# Mutating an antibody Fv against a DUF4404 family protein

The target was a DUF4404 family protein from Actinomadura geliboluensis, or possibly one domain of it.

Target sequence: MVENFNFHGQTTFINRPVDTVIQDFQNTHSALAGQEHLAELLRLVLSSADLPDEDKEEAANVIQGVAVDLDRAEPDQAAAKTKLEMLRTGLAQAADIAGPASTILASILGALGA

Starting Fv, numbered sequentially along each chain: VH: QVQLQQSGADLVRPGASVKLSCTASGFTFVFGQMHWVKQRPEQGLEWIGRIDIFDGDTKYAPKFQDKATLTADTSSNTAYLQLSSLTSEDTAVYYCGRGSIIRSWGQGTTLTVSS VL: DIVMTQSQKLMSTSVGDRVSITCKASQIVNNRVAWYQQKPGQSPKPLIYLASNRNTGVPDRFTGSGSGTDFTLTINNVQSDDLADYFCLQLNSEPYTFGAGTKLELK

Predicted structure:
């Protein structure tokens, strides 16, 4: 039994190796179509030199929230879209990742609107 | 460096209203929540409420539902706590705290309500 | 409302001791508990988040443990700088609620 499976609150991301966090995310959402785009966004956030750690933690939690919203039996696309727009607004201010993050977010939002 | 800078101490009369401010720097203001906490020596720390910065959604503790109004201005990276119909019970130090797990705190604003 | 009970209001200790400060929730709060240190005239300083994770800059002699309803902040090798008030906070269910605090003082 995995101890972190019993947590119902937010999961910490900052004090863990990035590759481990990404692996856990991909395993948890292995059936979600398009989860590799969310995983790449999560990697950009956690690897940013321009985001302070508190922003990394908050943004990572929002990305996980998108995956949870979309991975429901009845996906909550409205809630996911709101979180994605928050990420678009907030990550535009992180110079080192703003370009790649915008590209990934546009792809995810387009897939939801198509 | 993440910082929350609160407005200075205030002395007000009973029945008035006051608006306390909390200005954020060193992080992305739209991520997460801003919380407000009241502290009195004999009553300890009391959570007033929080505002979700991106969409303006608010939640208040029942005790503060008719006392406090939380707002935010994303253009100035500033969150506000408005307290109405002030009484001596509102004399306290007020803190802002950032994030879903409240890891950053402002320095506090002392409010004195004196007749 | 969830009541967070810190049963000891005052604990006397000596430099070098190990101290455990407890906090009990009236309902399950999972791991969503934080611990704060506060010295006179200062704002609360975050120590522990999500029950067991140290905030940046917090010495490793501070450890948090517990889940569900029973939580403990342990200070190993107490230093004079650790003499302060300590509060728990539950962040599981709104309204969020603080413990009443435990004051740590020198014998």
């Amino acid at each position: 039994m995995v101890e972190n499976f019993n947590f119902h609150g937010q999961t910490t991301f900052i004090n863990r190796p990035v590759d481990t966090v990404i692996q856990d995310f991909q395993n948890t959402h292995s059936a979600l179509a398009g989860q590799e785009h969310l995983a790449e966004l999560l990697r950009l956030v956690l690897s940013s030199a321009d985001l302070p750690d508190e922003d990394k933690e908050e943004a990572a939690n929002v990305i996980q929230g998108v995956a949870v919203d979309l991975d429901r039996a009845e996906p909550d696309q409205a809630a996911a879209k709101t979180k994605l727009e928050m990420l678009r607004t907030g990550l535009a201010q992180a110079a080192d990742i703003a370009g790649p993050a915008s590209t990934i977010l546009a792809s995810i939002l387009g897939a939801l609107g198509a | 460096q993440v910082q929350l800078q609160q407005s200075g101490a205030d002395l007000v009369r009973p029945g008035a209203s006051v608006k306390l401010s909390c200005t954020a720097s060193g992080f992305t203001f739209v991520f997460g929540q801003m919380h407000w906490v009241k502290q009195r020596p004999e009553q300890g720390l009391e959570w007033i409420g929080r505002i979700d910065i991106f969409d303006g959604d608010t939640k208040y503790a029942p005790k503060f539902q008719d006392k406090a109004t939380l707002t935010a201005d994303t253009s100035s990276n500033t969150a506000y706590l408005q307290l109405s119909s002030l009484t001596s019970e509102d004399t306290a130090v007020y803190y802002c705290g950032r994030g879903s797990i409240i890891r950053s705190w402002g320095q506090g604003t002392t409010l004195t309500v004196s007749s | 409302d969830i009541v967070m009970t810190q049963s000891q209001k005052l604990m006397s200790t000596s430099v070098g001791d190990r101290v455990s400060i407890t906090c009990k929730a009236s309902q399950i709060v999972n791991n969503r508990v934080a611990w704060y240190q506060q010295k006179p005239g200062q704002s609360p300083k975050p120590l522990i988040y999500l029950a067991s994770n140290r905030n940046t800059g917090v010495p490793d002699r501070f450890t948090g443990s517990g889940s569900g309803t029973d939580f403990t902040l342990t200070i190993n090798n107490v230093q004079s700088d650790d003499l302060a008030d300590y509060f728990c906070l539950q962040l599981n269910s709104e309204p969020y609620t603080f413990g009443a605090g435990t004051k740590l003082e020198l014998k």

All structures and binding outcomes here were predicted by computer, not measured.

## Round 1: Heavy-chain R103K and light-chain N53H

Heavy-chain R103, in CDR-H3, grazed target E54 and E57, while light-chain N53, in CDR-L2, packed against target T12. Predicted engagement of the target by the double mutant waned sharply. No reliable pose emerged, so neither mutation could be singled out. The starting Fv remained the parent sequence.

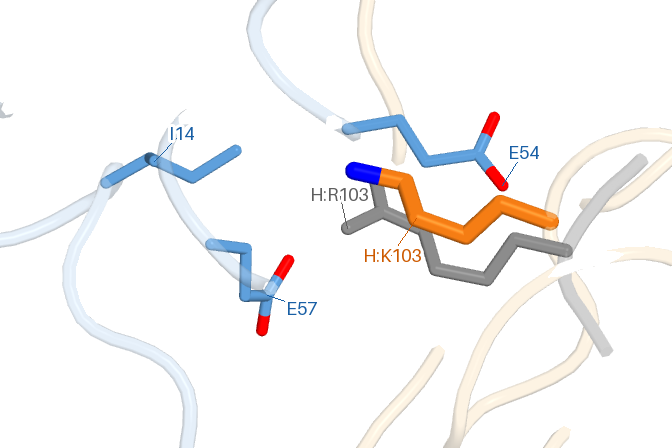
Heavy-chain R103K with target I14, E54 and E57, showing the old side chain in gray, the new in orange and target residues in blue. Dashes in these pictures mark polar contacts in a single prediction; the text follows the consensus of the predictions, so the two can differ.

## Round 2: Heavy-chain T28L and V30G

In CDR-H1, T28 hydrogen-bonded to target D55, including through the backbone, and lay against target G90. V30 rested on target T89. Grafting T28L and V30G onto the parent sequence greatly loosened its predicted grip, and both were dropped. The complex was too uncertain to interpret, though glycine may have made the loop too flexible.

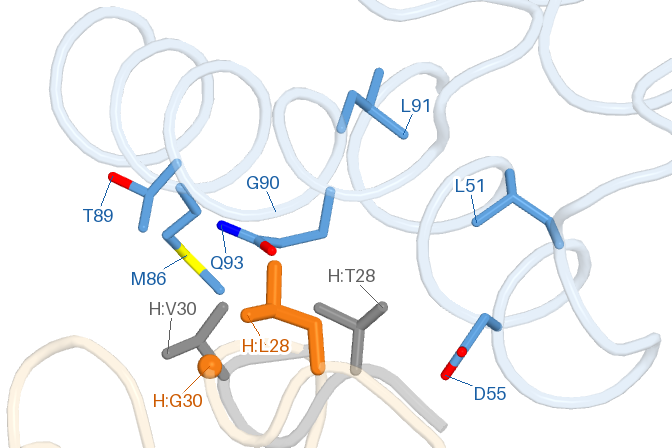
Heavy-chain T28L and V30G with target D55, T89 and G90.

## Round 3: Heavy-chain V30S and S100G

V30 touched target T89, and S100, in CDR-H3, made backbone and side-chain hydrogen bonds to target E58. The effect of the pair was strongly unfavorable for predicted binding, and it was discarded. With no dependable pose, the cause stayed open: either valine's nonpolar surface or the hydroxyl of S100 might have been missed.

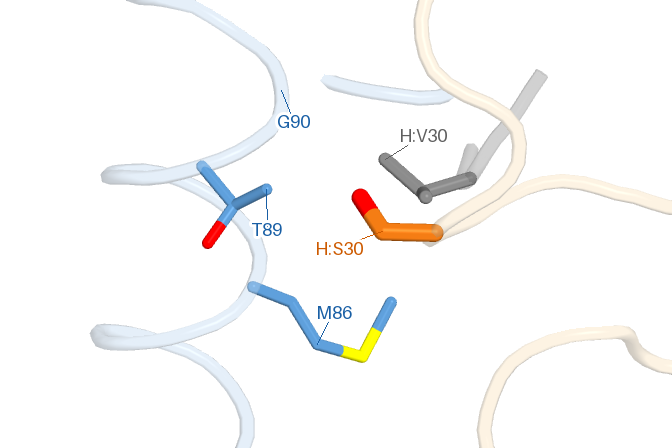
Heavy-chain V30S with target M86, T89 and G90.

## Round 4: Heavy-chain T28I

T28 sat between target D55, its hydrogen-bond partner, and target G90. The T28I change helped predicted binding greatly, and the variant became the parent sequence.

I28 kept the backbone hydrogen bond and packed against target L51, D55, G90 and Q93. Heavy-chain F27 also reached target E54, while heavy-chain R98 stopped packing there. Isoleucine shares threonine's β-branching but adds nonpolar surface, which probably outweighed the lost hydroxyl. Leucine's poor showing in round 2 could have reflected its different shape or the accompanying V30G.

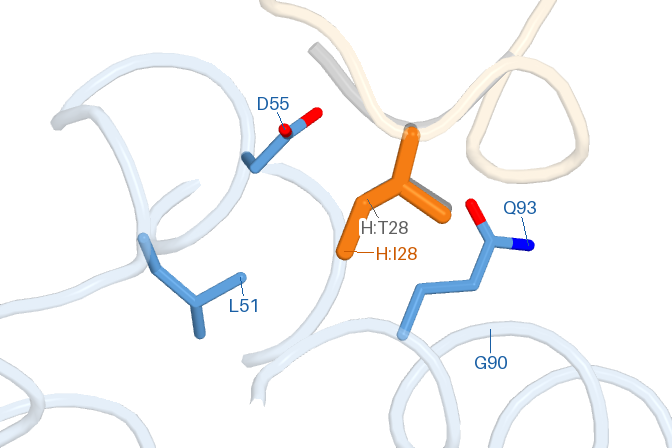
Heavy-chain T28I with target L51, D55, G90 and Q93.

## Round 5: Heavy-chain F54R and light-chain T56P

Heavy-chain F54, in CDR-H2, lay on target E85, M86 and T89. Light-chain T56, in CDR-L2, only brushed target D53. Modelled engagement fell steeply, so the parent sequence stood.

Heavy-chain R54 touched target F7 and M86 but formed no salt bridge with E85, and light-chain P56 made no lasting contact. A flexible, charged side chain may have covered this helix less well than a ring, although the proline could also have contributed.

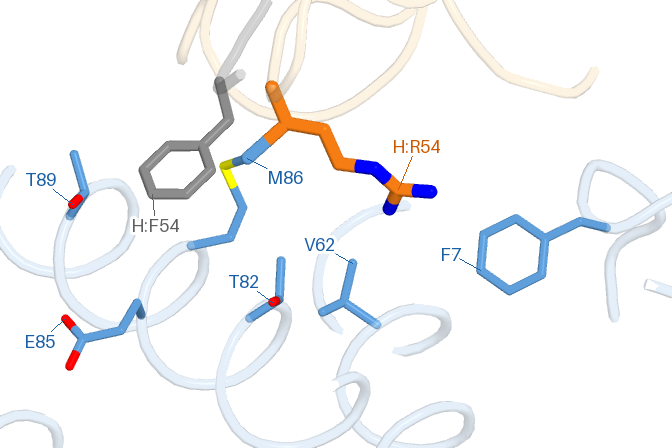
Heavy-chain F54R with target F7, E85, M86 and T89.

## Round 6: Heavy-chain F27R and light-chain N31Y

Heavy-chain F27, in CDR-H1, leaned on target E54. Light-chain N31, in CDR-L1, touched target Q10 and hydrogen-bonded to its backbone. Adding these mutations weakened the predicted grip considerably, and neither was kept.

Heavy-chain R27 formed salt bridges with target E54 and D55, but heavy-chain R98 lost its bridge to target D55. Light-chain Y31 still touched Q10, without the hydrogen bond. The new arginine may have merely competed for an acid that already had a partner, so new salt bridges need not mean a net gain.

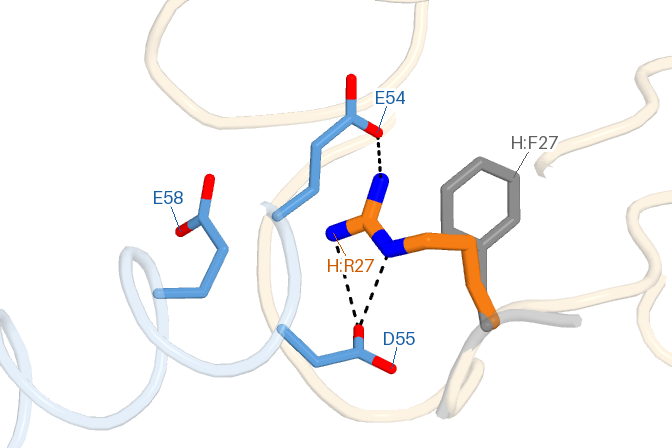
Heavy-chain F27R with target E54, D55 and E58.

## Round 7: Heavy-chain G26Y and R98I

G26, in CDR-H1, skimmed target P52 and D55, while R98, in CDR-H3, formed a salt bridge with target D55. The computed effect on binding was highly unfavorable, and the parent sequence was retained.

Y26 made little more contact than glycine, and I98 had no stable target partner. Heavy-chain I28 also lost target L51. Removing a positive charge beside an acidic helix was a plausible cause, though it was not isolated.

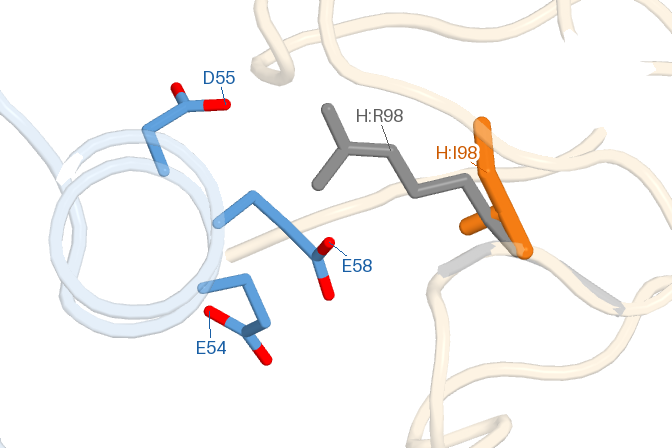
Heavy-chain R98I with target E54, D55 and E58.

## Round 8: Heavy-chain R103L

R103 hovered at the edge of target D53, E54 and E57. The R103L change hurt predicted binding and was rejected.

L103 packed against target E54, but heavy-chain I28 lost target L51 and heavy-chain F54 lost target T89. Arginine's charge may have complemented this acidic patch even without close contact. Lysine had kept that charge in round 1, but its shorter reach or the second mutation could have accounted for that loss.

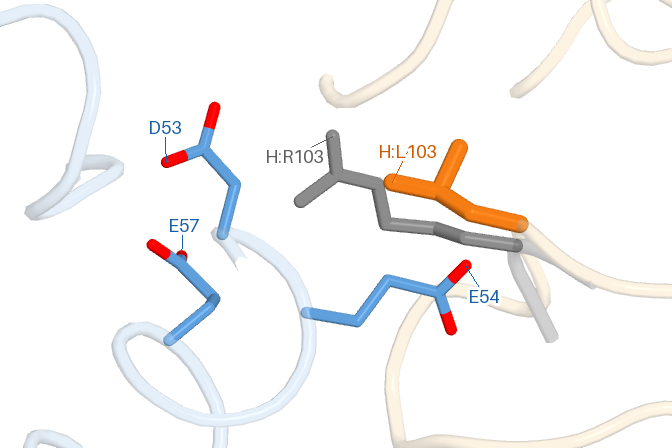
Heavy-chain R103L with target D53, E54 and E57.

## Round 9: Heavy-chain S100A and R103E

S100 hydrogen-bonded to target E58, and R103 lay near target D53, E54 and E57. Predicted engagement dropped drastically, and the pair was set aside. No trustworthy pose was obtained. Alanine removed a hydroxyl and glutamate put negative charge near several acids, so either could have been responsible.

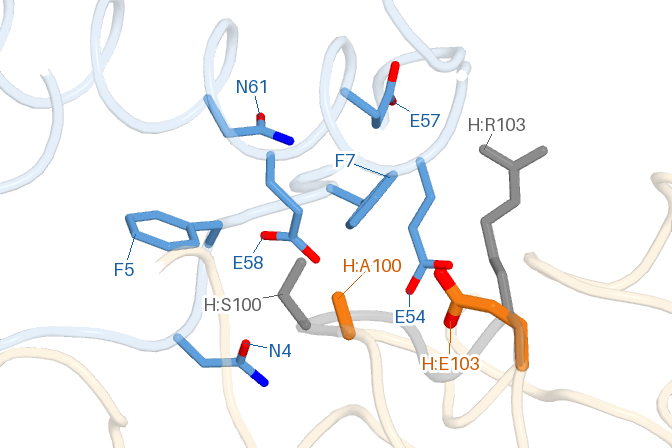
Heavy-chain S100A and R103E with target E54, E57, E58 and N61.

## Round 10: Heavy-chain G32V and R103T

G32, in CDR-H1, made glancing contact with target F5 and E58, while R103 bordered the same acidic patch. Introducing both mutations left the modelled grip much looser, and the parent sequence was unchanged. The pose could not be placed with confidence. Valine might have crowded the loop, and threonine again removed the charge at position 103.

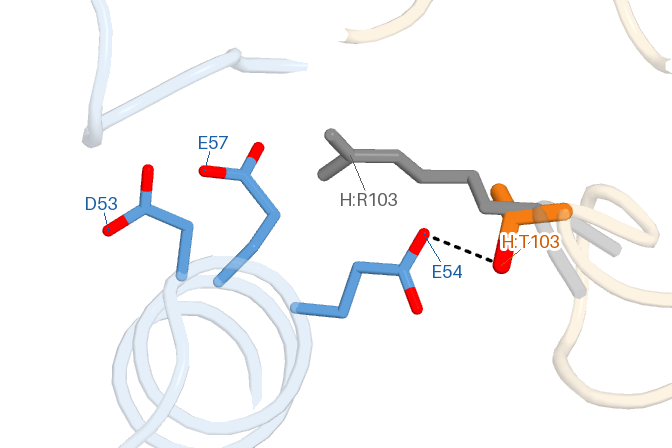
Heavy-chain R103T with target D53, E54 and E57.

## Round 11: Heavy-chain F31I and D52N

F31, in CDR-H1, spread across target D55, A59, M86, L87, G90 and L91. D52, in CDR-H2, had no consistent target contact. The effect was favorable for predicted binding, and both mutations entered the parent sequence.

I31 packed against target E58, A59 and G90, N52 reached target F5, and heavy-chain F54 gained target T82. A smaller hydrophobic side chain may have fitted better between the helical segments, or removing a negative charge may have suited the acidic target. The two contributions could not be separated.

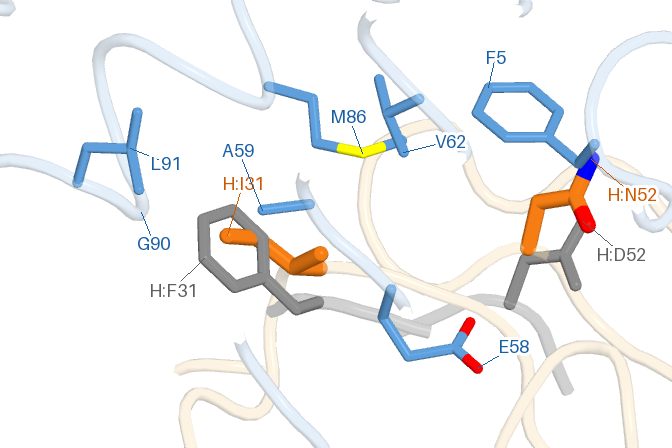
Heavy-chain F31I and D52N with target F5, E58, A59 and G90.

## Round 12: Heavy-chain Q33F and R103E

Q33, in CDR-H1, touched target F5 and hydrogen-bonded to its backbone. R103 now formed a salt bridge with target E57. These changes hurt predicted binding badly and were not carried forward. No credible pose remained, but phenylalanine could not have supplied glutamine's hydrogen bond, and glutamate would probably have repelled E57.

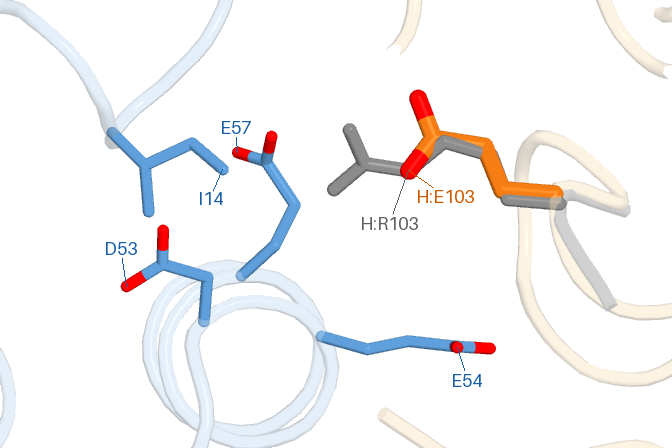
Heavy-chain R103E, laid onto the earlier design's pose, with target D53, E54 and E57.

## Round 13: Heavy-chain F27Y and F54Y

F27 scarcely reached target D55, while F54 rested on target T82, E85 and M86. Predicted engagement intensified, and this variant became the parent sequence.

The pose shifted. Y27 stayed marginal, while Y54 settled against target V62, K83 and M86. Heavy-chain D55 gained a salt bridge to target K83, heavy-chain S100 a hydrogen bond to target N61, and heavy-chain R103 packing on target E54. In exchange, heavy-chain V30 lost target T89, and heavy-chain I31 lost target E58 and G90. Tyrosine kept the rings while adding polar tips, which may have favored the new seating, but neither mutation was tested alone.

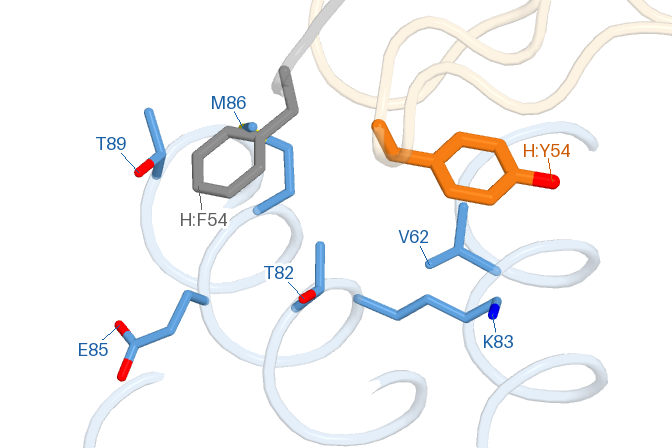
Heavy-chain F54Y with target V62, T82, K83 and M86.

## Round 14: Heavy-chain G32Y and Y54K

G32 lightly touched target E58, and Y54 lay against target V62, K83 and M86. Placing these mutations in the parent sequence severely weakened its predicted hold, so both were dropped. The pose was unresolved. Tyrosine may have been too bulky at position 32, while lysine, like arginine earlier, removed the ring at 54 and might have repelled target K83.

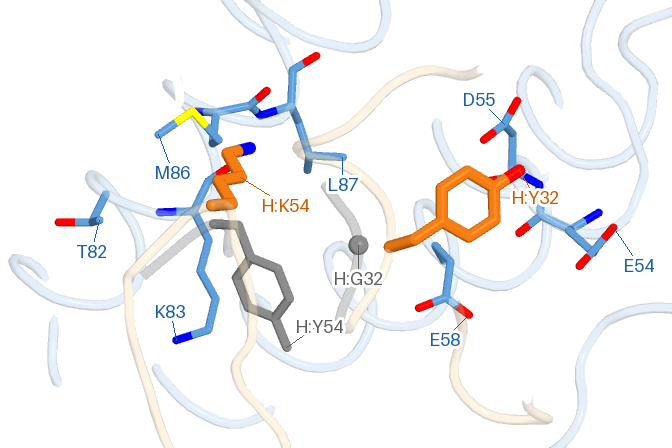
Heavy-chain Y54K and G32Y, laid onto the earlier design's pose, with target E58, K83 and M86.

## Round 15: Heavy-chain R98D and light-chain L50I

Heavy-chain R98 formed salt bridges with target E54 and D55. Light-chain L50, in CDR-L2, packed against target T12 and I14. The pair was very unfavorable for computed binding and was rejected. No convincing pose was found. Charge reversal beside those acids seemed the likelier cause, though the subtler L50I could not be ruled out.

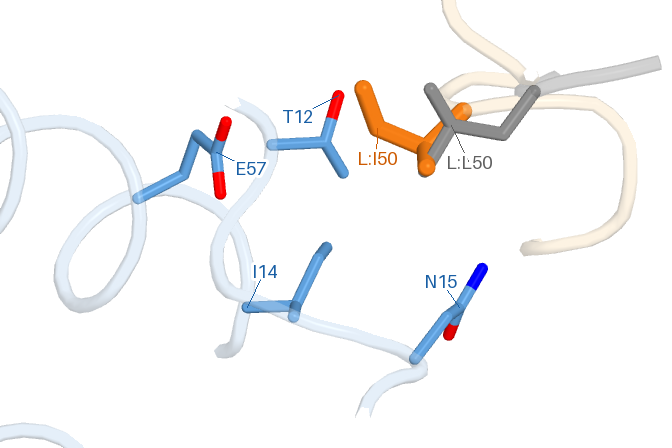
Light-chain L50I with target T12, I14, N15 and E57.

## The resulting design

The best design came from round 13 and carried heavy-chain F27Y, T28I, F31I, D52N and F54Y. Its predicted binding was far better than that of the starting Fv, and its interface was modelled with confidence.

Final sequence: VH: QVQLQQSGADLVRPGASVKLSCTASGYIFVIGQMHWVKQRPEQGLEWIGRINIYDGDTKYAPKFQDKATLTADTSSNTAYLQLSSLTSEDTAVYYCGRGSIIRSWGQGTTLTVSS VL: DIVMTQSQKLMSTSVGDRVSITCKASQIVNNRVAWYQQKPGQSPKPLIYLASNRNTGVPDRFTGSGSGTDFTLTINNVQSDDLADYFCLQLNSEPYTFGAGTKLELK

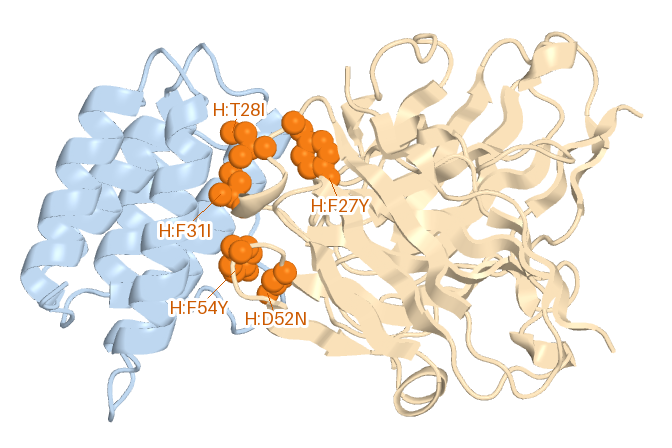
The final complex, with the target in pale blue, the Fv in pale orange and side chains that differ from the start as orange spheres.

## What the predictions favor

On the target's helices, the predictions favor branched hydrophobic residues: heavy-chain I28 against target D55, G90 and Q93, heavy-chain V30 against M86, and heavy-chain I31 against A59 and L87. Only T28I was isolated as a gain. An aromatic ring at heavy-chain 54 appears to suit target V62, K83 and M86, with heavy-chain D55 pairing with K83.

The target's acidic stretch appears to want positive charge and hydrogen-bond donors: heavy-chain R98 at target E54 and D55, heavy-chain R103 near E54, light-chain R32 at E57, and heavy-chain S100 at E58 and N61. Along the target loop from H8 to N15, light-chain N30, R32, N53 and N92 supply modelled hydrogen bonds, and light-chain L50 covers T12 and I14.

The predictions argue against replacing heavy-chain R103. More tentatively, because these mutations came in pairs, they disfavor losing heavy-chain R98, shrinking V30 or S100, enlarging G32, or putting basic residues at heavy-chain 27 or 54.